# Side chains at the interface of a minibinder and an isomerase

The target is 5-carboxymethyl-2-hydroxymuconate isomerase from Gammaproteobacteria.

Target sequence: MPHCIIEYSEGLEASTAPADLINAVFQGALSSGLFTEPDIKTRALCYKHYQTGSKQQEFVHVTLKILSGRTIEQRSDLSEAVLKGLQVIELSDVSLTVEVCNMEKYSYAKAVQ

Starting minibinder: GGEEEEEEEEEEDEMEFKVLMQMMKNIGRLSRDLRRRLFRSMIRLIRRVRRRLRRRPNSRRLRRILRMAIRLLREFIRLNR

Structure prediction before any mutation:
């Protein structure tokens, strides 16, 4: 953990490499100081079919799934750090959103092989 | 009030600086496009902090952020010659 899940609209690919979204989110999360680098898992999913208001605005939404136990201030700082990371890309006319979701630590399993 | 808004602004500036520093630490793994945008972001942060310092010249936090951001920009320029 954390799992950083990026959902973005296909129209962004005309001006932005998905790898840059992944890297920006990864760096934002790492900058928060809450995680060690090897634990950060970042991935992106492209949506071909979407509607965002009447003008079909492009979007990037990031869900950060983290183990429970952080304070509201820590979670707020984390979402802001990731948002700041995305903003470095200078995307234009796009909705950028980031949310932090708690995972229950007693039902989370991990193995490294 | 005004003191709370000022504190939020300084916290935002410091957080942005930390993100830019983190990207600089991994600059070799950034794409060419992302490196250019990192450069622009450092310049924007410096300009914004200078503007805020004109309104609040005694802010130790803003002066520290400005010093660190200028140092980071110099390092970027040195590495990307």
């Amino acid at each position: 953990m954390p799992h950083c899940i990026i959902e973005y609209s296909e129209g962004l690919e005309a001006s932005t490499a998905p790898a840059d979204l992944i890297n920006a989110v990864f760096q934002g999360a790492l900058s928060s100081g809450l995680f060690t680098e090897p634990d950060i898992k970042t991935r992106a999913l492209c949506y071909k079919h979407y509607q965002t208001g009447s003008k079909q605005q492009e979007f990037v939404h990031v869900t950060l799934k983290i183990l429970s136990g952080r304070t509201i201030e820590q979670r707020s700082d984390l979402s802001e750090a990731v948002l700041k990371g995305l903003q470095v890309i200078e995307l234009s006319d796009v909705s950028l959103t980031v949310e932090v979701c708690n995972m229950e630590k007693y039902s989370y399993a991990k193995a490294v092989q | 009030g005004g003191e709370e808004e000022e504190e939020e602004e300084e916290e935002e500036d410091e957080m942005e600086f930390k993100v830019l520093m983190q990207m600089m630490k991994n600059i070799g793994r950034l794409s060419r496009d992302l490196r250019r945008r990192l450069f622009r972001s450092m310049i924007r942060l410096i300009r914004r902090v200078r503007r805020r310092l004109r309104r609040r010249p005694n802010s130790r936090r803003l002066r520290r952020i400005l010093r660190m951001a200028i140092r980071l920009l110099r390092e970027f320029i040195r590495l990307n010659r």

All structures and outcomes here are model predictions, and none is an experimental measurement.

## Helix 1, helix 2 and the loop between them

The first mutant, M15H/L30N/L38F, is predicted to bind far more loosely than the starting design. In that design, binder Met15 rests against target Asp77, Glu80 and Ala81, while binder Leu30 and Leu38 only graze the target. The mutant has no reliable docked structure, so its contacts are unknown. Putting polar side chains in place of two greasy ones may cost packing, but no single replacement can be blamed.

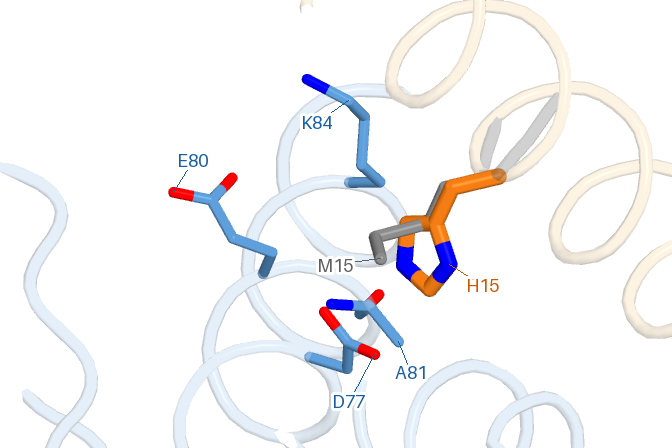
M15H laid onto the earlier pose near target Asp77, Glu80, Ala81 and Lys84, with the old side chain gray, the new one orange and target residues blue. In every panel, a dashed line is a polar contact in that particular model; the discussion ignores those that don't recur across predictions.

For E12R/R37Q, the predicted verdict is an improved binder. Binder Arg12 brushes target Glu80 as well as Lys84, and its positive charge may suit that acidic neighbor. Binder Gln37 still lies against target Val88, Ile89 and Glu90, but gives up the arginine's salt bridge to Glu90 and hydrogen bond to the Ile89 backbone. The contacts offer little explanation for the gain. Both replacements are carried forward.

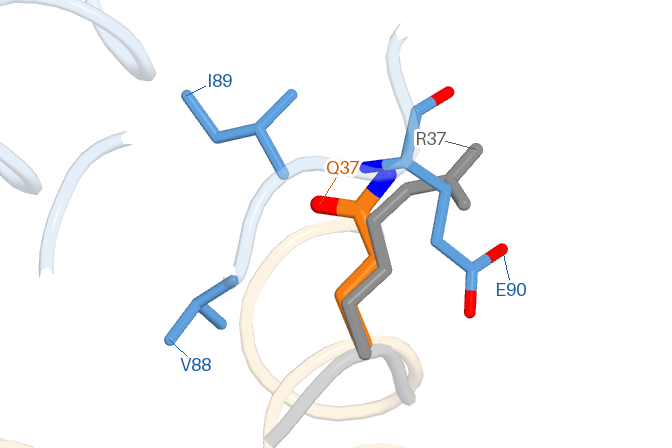
R37Q beside target Val88, Ile89 and Glu90.

Next comes E8A/F17Y, which leaves modelled binding essentially unaffected. Neither position on the binder's first helix makes steady contact with the target, before or after. The best design so far stays as it is.

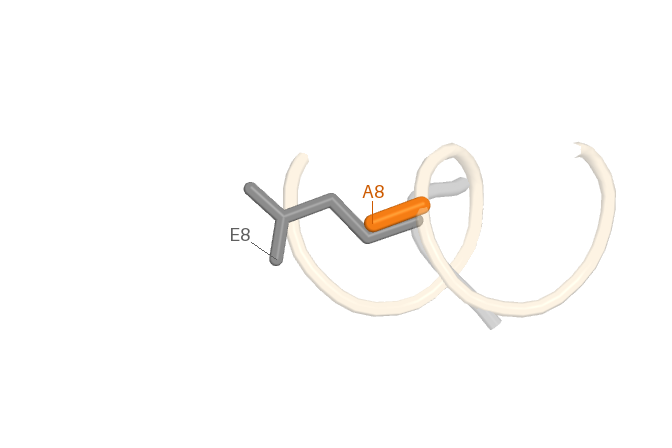
E8A, with no target residue close enough to draw.

If you make L30A/D33G, predicted binding drops sharply. Binder Gly33 removes a negative charge close to target Asp20, which sounds helpful, while binder Ala30 loses the leucine's light touch on target Gln27. The surroundings shift too: binder Asn26 moves its hydrogen bond from target Gln27 to Asn23, binder Arg29 loses its backbone hydrogen bond to that asparagine, and binder Met23 leaves target Gly85. A smaller loop residue and a flexible glycine in helix 2 may unsettle this corner.

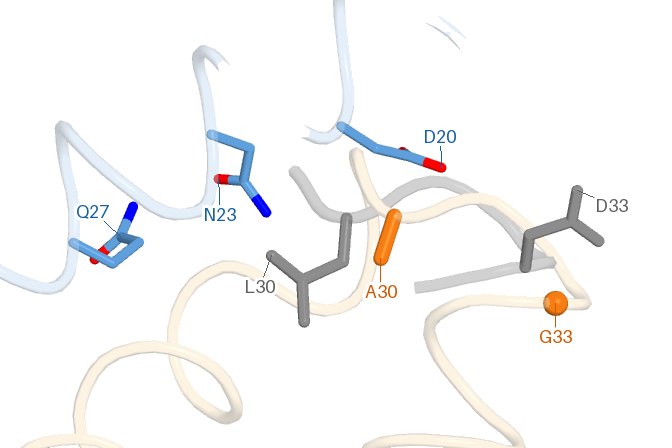
L30A and D33G near target Asp20, Asn23 and Gln27.

The M15A/N26R mutant is expected to engage the target much less strongly than the best design so far, and no trustworthy pose emerges. Alanine is probably too short to cover target Asp77, Glu80 and Ala81 as binder Met15 does. A long arginine also displaces binder Asn26, which hydrogen-bonds to target Gln27. Either could be responsible.

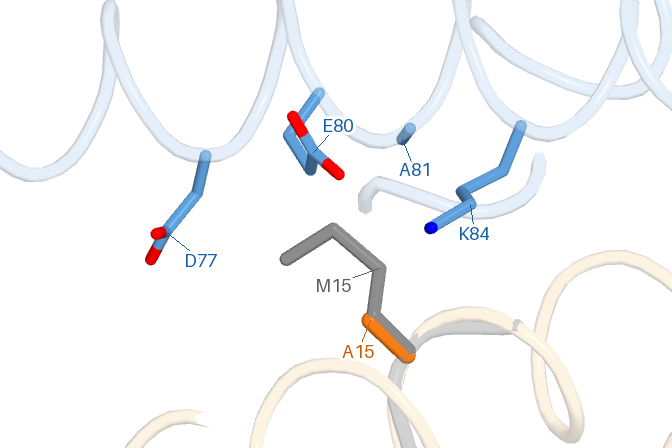
M15A laid onto the earlier pose near target Asp77, Glu80, Ala81 and Lys84.

## Around target Gln27, Ala81 and Glu90

With Q22V/Q37R/R44Q, the binder is expected to bind less tightly. Binder Val22 keeps the packing against target Gln27, Leu30 and Ser31 but cannot hydrogen-bond to Gln27. Binder Arg37 recovers its salt bridge to target Glu90 and its hydrogen bond to the Ile89 backbone, while position 44 trades its own salt bridge to Glu90 for a hydrogen bond. Binder Arg40 also stops packing on that glutamate. Restoring the bonds at 37 is not enough to offset the rest.

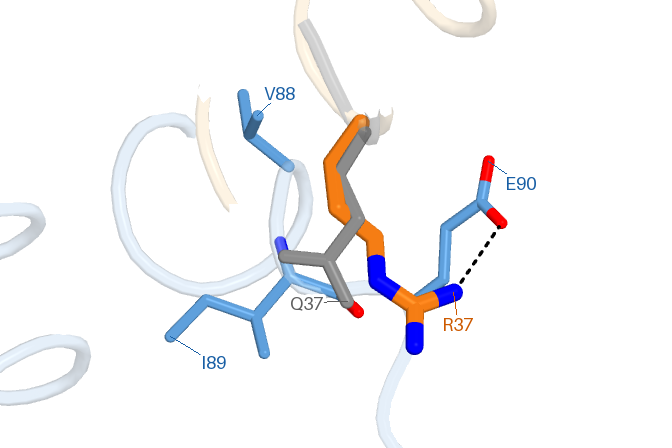
Q37R beside target Val88, Ile89 and Glu90.

M15I/I27Y/R50Q is likely a tighter binder than the best design so far, according to the model. Binder Ile15 covers the same target residues as methionine, Asp77, Glu80 and Ala81, and binder Arg12 now settles against Glu80. A branched, less flexible hydrophobic side chain may fit this patch well. Binder positions 27 and 50 have no steady target contact, though an indirect contribution is possible. All three replacements are kept.

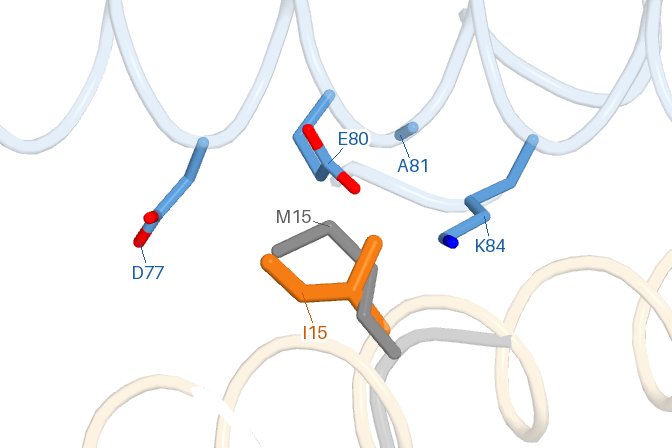
M15I against target Asp77, Glu80, Ala81 and Lys84.

For Q22Y/N26L/R44I, the computed verdict is a badly impaired binder. Binder Tyr22 still lies on target Gln27, Leu30 and Ser31, without the glutamine's hydrogen bond, and binder Leu26 packs on Gln27 as asparagine did. Binder Ile44 loses touch with target Glu90, and binder Leu34 slides from target Asn23 to Asp20. Both mutants that give up the Arg44 salt bridge have fared worse, which suggests it matters, although both also alter position 22.

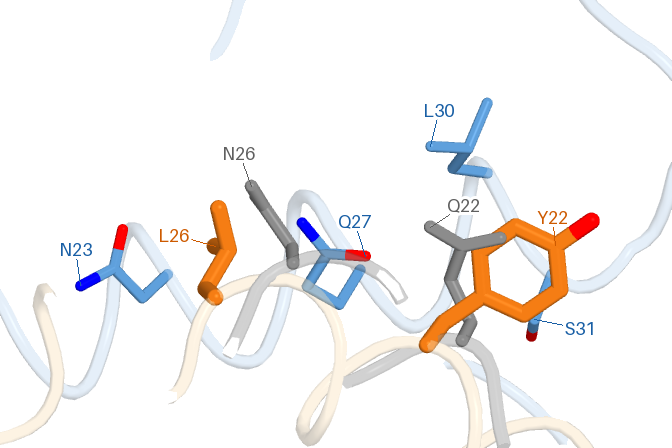
Q22Y and N26L near target Asn23, Gln27, Leu30 and Ser31.

R12Q/L20I/L34A greatly diminishes predicted binding and leaves the placement of the binder uncertain. In the best design so far, binder Arg12 leans on target Glu80, Leu20 grazes target Val88, and Leu34 rests on target Asn23. Losing the positive charge at 12 or the bulk at 34 could plausibly hurt, but their effects cannot be separated from the change of shape at 20.

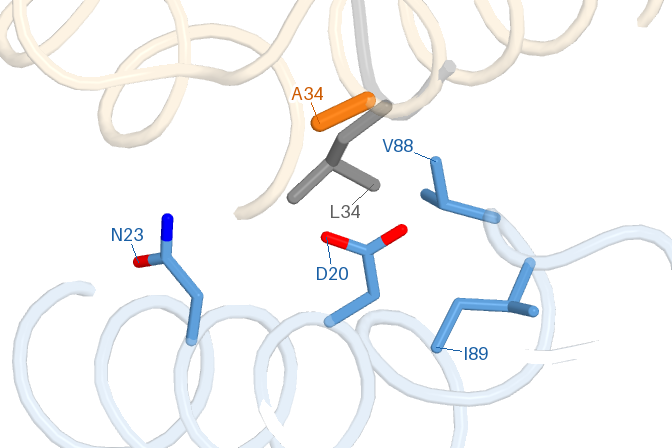
L34A laid onto the earlier pose near target Asp20, Asn23, Val88 and Ile89.

Make I15N/S41W, and expected binding falls steeply, again without a dependable pose. Asparagine puts a polar amide where binder Ile15 covers target Ala81 and its neighbors. Tryptophan may crowd target Val88, which the small binder Ser41 only skims. Histidine, alanine and asparagine at 15 have now all appeared in much weaker predictions, pointing to a need for hydrophobic bulk, though none was tried alone.

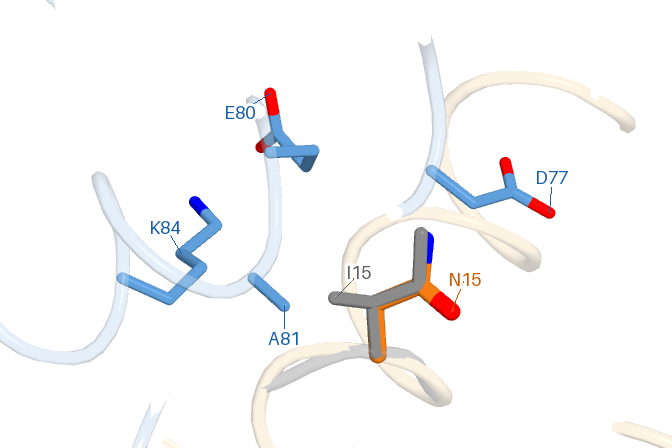
I15N laid onto the earlier pose near target Asp77, Glu80, Ala81 and Lys84.

## Along the face of helix 1

In the model, E11R/K18N/N26L engages the target about as strongly as the best design so far. Binder Glu11 sits near the like charges of target Glu73 and Asp77, whereas Arg11 forms a salt bridge to Asp77 and hydrogen-bonds to Ser76. Binder Asn18 grazes target Ser31 as lysine did, and Leu26 keeps the contact with target Gln27. The attractive new bonds bring no net gain, perhaps because exposed polar groups already interact well with water. The mutant is not carried forward.

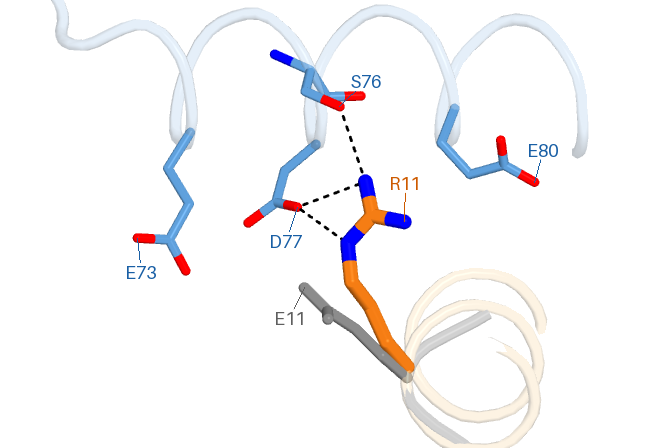
E11R near target Glu73, Ser76, Asp77 and Glu80.

With E16H/S31A, the binder is predicted to hold on less tightly. Binder His16 still touches target Lys84 but loses the glutamate's salt bridge. In the binder's loop, Ala31 lacks the hydroxyl that hydrogen-bonds to target Asp20. Nearby, binder Asn26 comes away from target Gln27 and binder Leu34 from target Asn23, hinting that the serine helps hold this region in place.

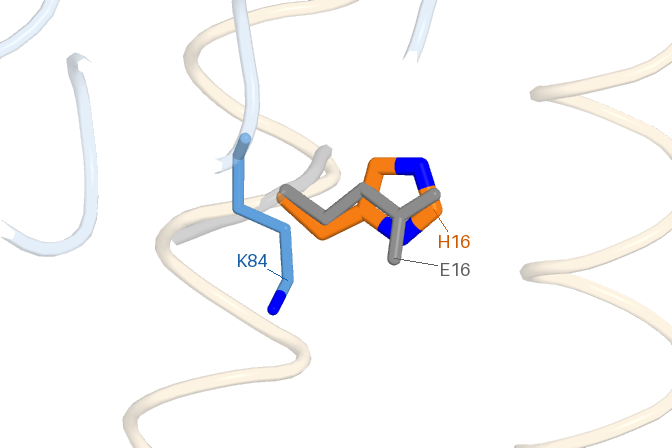
E16H beside target Lys84.

The prediction for L20Y/Q22T/S41A is tighter binding than the best design so far. Binder Tyr20 packs against target Val88, which leucine hardly reached, and a broad ring is a plausible match for that hydrophobic side chain. Binder Thr22 keeps target Leu30 and Ser31 while letting go of Gln27, so the hydrogen bond from position 22 appears dispensable. Binder Ala41 skims Val88 as serine did, and binder Gln37 gains a hydrogen bond to the target's Glu90 backbone. The three replacements are adopted together.

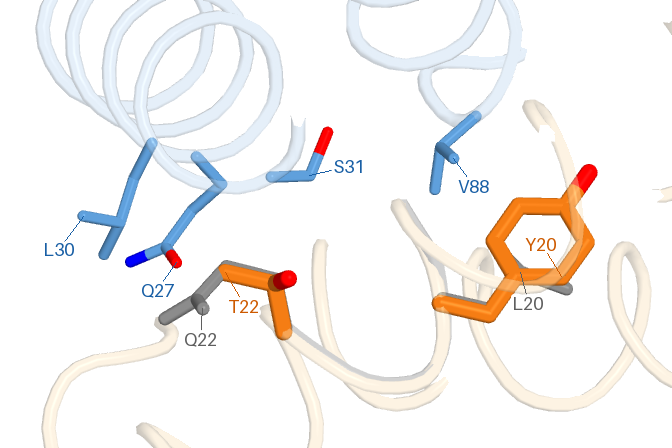
Q22T and L20Y near target Gln27, Leu30, Ser31 and Val88.

E16D/M23H comes out as a severely impaired binder in the prediction, with no convincing docked arrangement. Binder Met23 normally lies among target Ala24, Gln27, Gly85 and Val88, a largely nonpolar site between two helices. A rigid, polar histidine ring probably fits it poorly. Aspartate also shortens the reach of binder position 16 toward target Lys84, so the cause is not isolated.

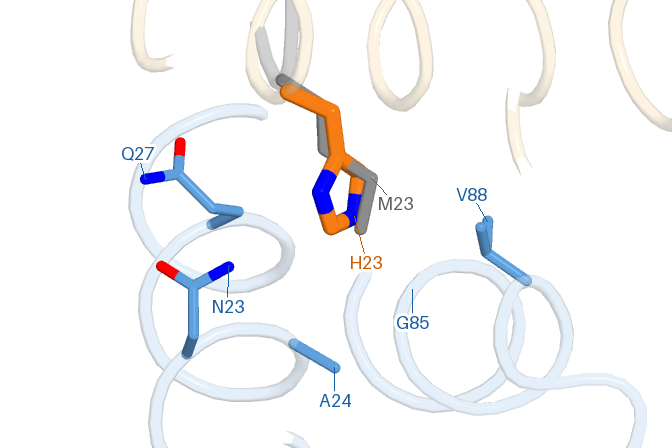
M23H near target Asn23, Ala24, Gln27, Gly85 and Val88.

## The interface's center, edges and surroundings

G1S/N58G/I77R has no clear effect on computed binding. These binder positions lie at the N-terminus, in a loop and on helix 3, and none makes steady target contact in either version. The replacements are not kept.

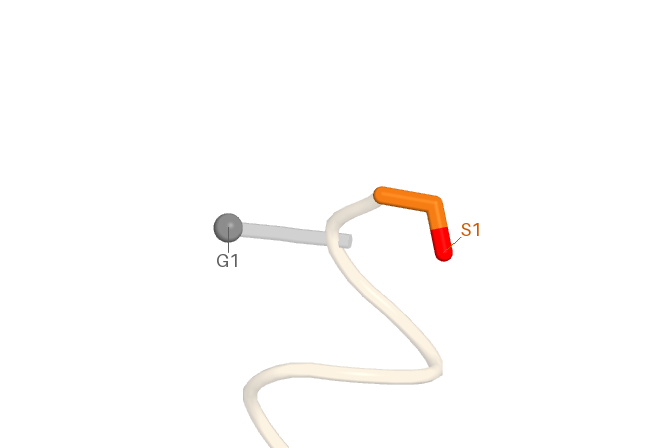
G1S, with the old binder laid onto the new pose and no target residue close enough to draw.

If you make E16A/M68E, predicted binding stays put, as does the best design so far. Binder Ala16 still touches target Lys84 without a salt bridge, and binder position 68 has no steady target contact. That bridge therefore seems optional. The earlier setbacks involving position 16 more likely come from the accompanying S31A and M23H, although histidine or aspartate at 16 could carry costs of their own.

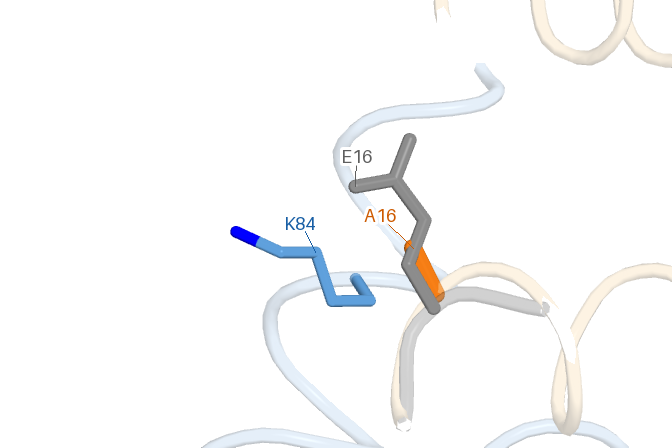
E16A beside target Lys84.

M23H/L30Q/S31N is modelled to engage the target far less strongly than the best design so far. Binder His23 retains only target Gln27, losing Ala24, Gly85 and Val88. Binder Gln30 drifts out of contact, although Asn31 preserves the hydrogen bond to target Asp20. Binder Arg29 also loses its backbone hydrogen bond to target Asn23, and binder Leu34 its packing there. The lost contacts at 23 support the idea that methionine anchors the interface, but the loop replacements may share the blame.

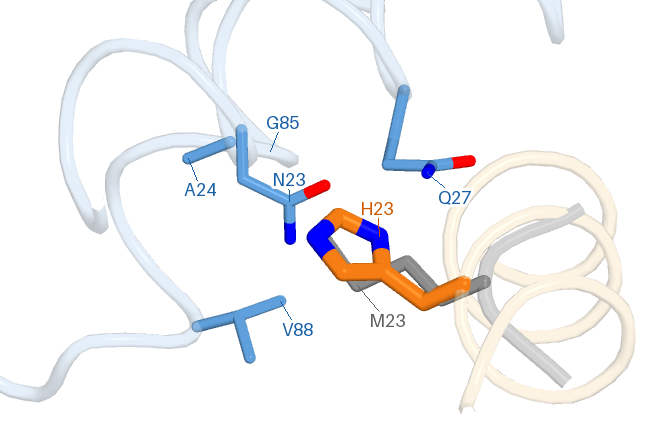
M23H near target Asn23, Ala24, Gln27, Gly85 and Val88.

With E16A/F17Y/R29S, the binder is expected to bind about as tightly as before. Binder Ser29 gives up the salt bridge to target Glu37 but keeps the backbone hydrogen bond to target Asn23. Binder Ala16 again touches target Lys84, and Tyr17 makes no steady contact. Two salt bridges disappear at little apparent cost, yet nothing is gained, so the mutant is set aside.

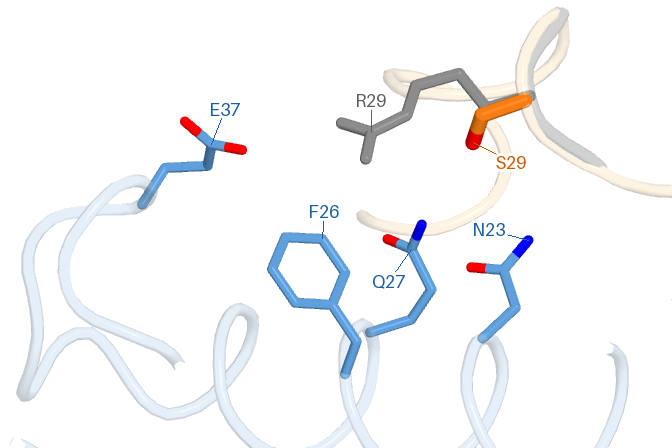
R29S near target Asn23, Phe26, Gln27 and Glu37.

E16A/K25E/M68E is likely on par with the best design so far, by the model's estimate, and is not adopted. Binder Ala16 keeps its contact with target Lys84. Binder positions 25 and 68 have no steady partner on the target, which may explain why even a charge reversal at 25 makes little difference.

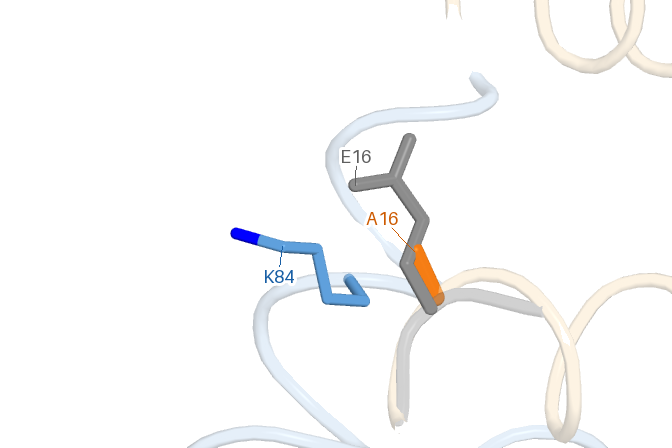
E16A next to target Lys84.

## The whole interface

The best design overall carries E12R/M15I/L20Y/Q22T/I27Y/R37Q/S41A/R50Q. It is predicted to bind far better than the starting design, with a confidently modelled interface.

Final minibinder: GGEEEEEEEEERDEIEFKVYMTMMKNYGRLSRDLRRQLFRAMIRLIRRVQRRLRRRPNSRRLRRILRMAIRLLREFIRLNR

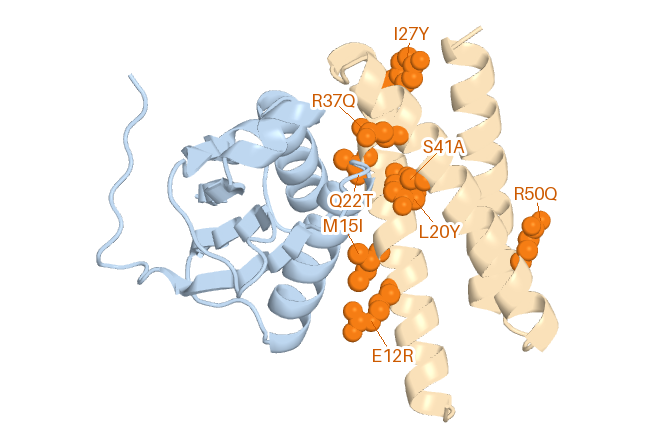
The final complex, with the target pale blue, the binder pale orange and side chains that differ from the start as orange spheres.

The predictions favor a hydrophobic strip along the binder's first helix: isoleucine or methionine at 15 over target Ala81, Val19 against Ala81 and Lys84, Tyr20 on Val88, and Met23 among Ala24, Gln27, Gly85 and Val88. A compact threonine at 22 suits target Leu30 and Ser31. Because replacements came in groups, these preferences are inferences, and Val19 was never varied.

Around that strip, the favored binder has Arg12 beside target Glu80, Gln37 along target residues 88 to 90, and Arg40 and Arg44 paired with Glu90. It keeps its own Leu30, Ser31 and Leu34 facing target Asp20 and Asn23, and a small residue at 41. The salt bridges from binder positions 16 and 29 appear optional, and adding one at 11 brings no evident benefit.

The predictions argue against small or polar side chains at binder position 15, histidine at 23, removing the charge at 44, and trimming side chains in and just after the loop between the first two helices. On this target, they favor keeping close packing over simply adding charged pairs.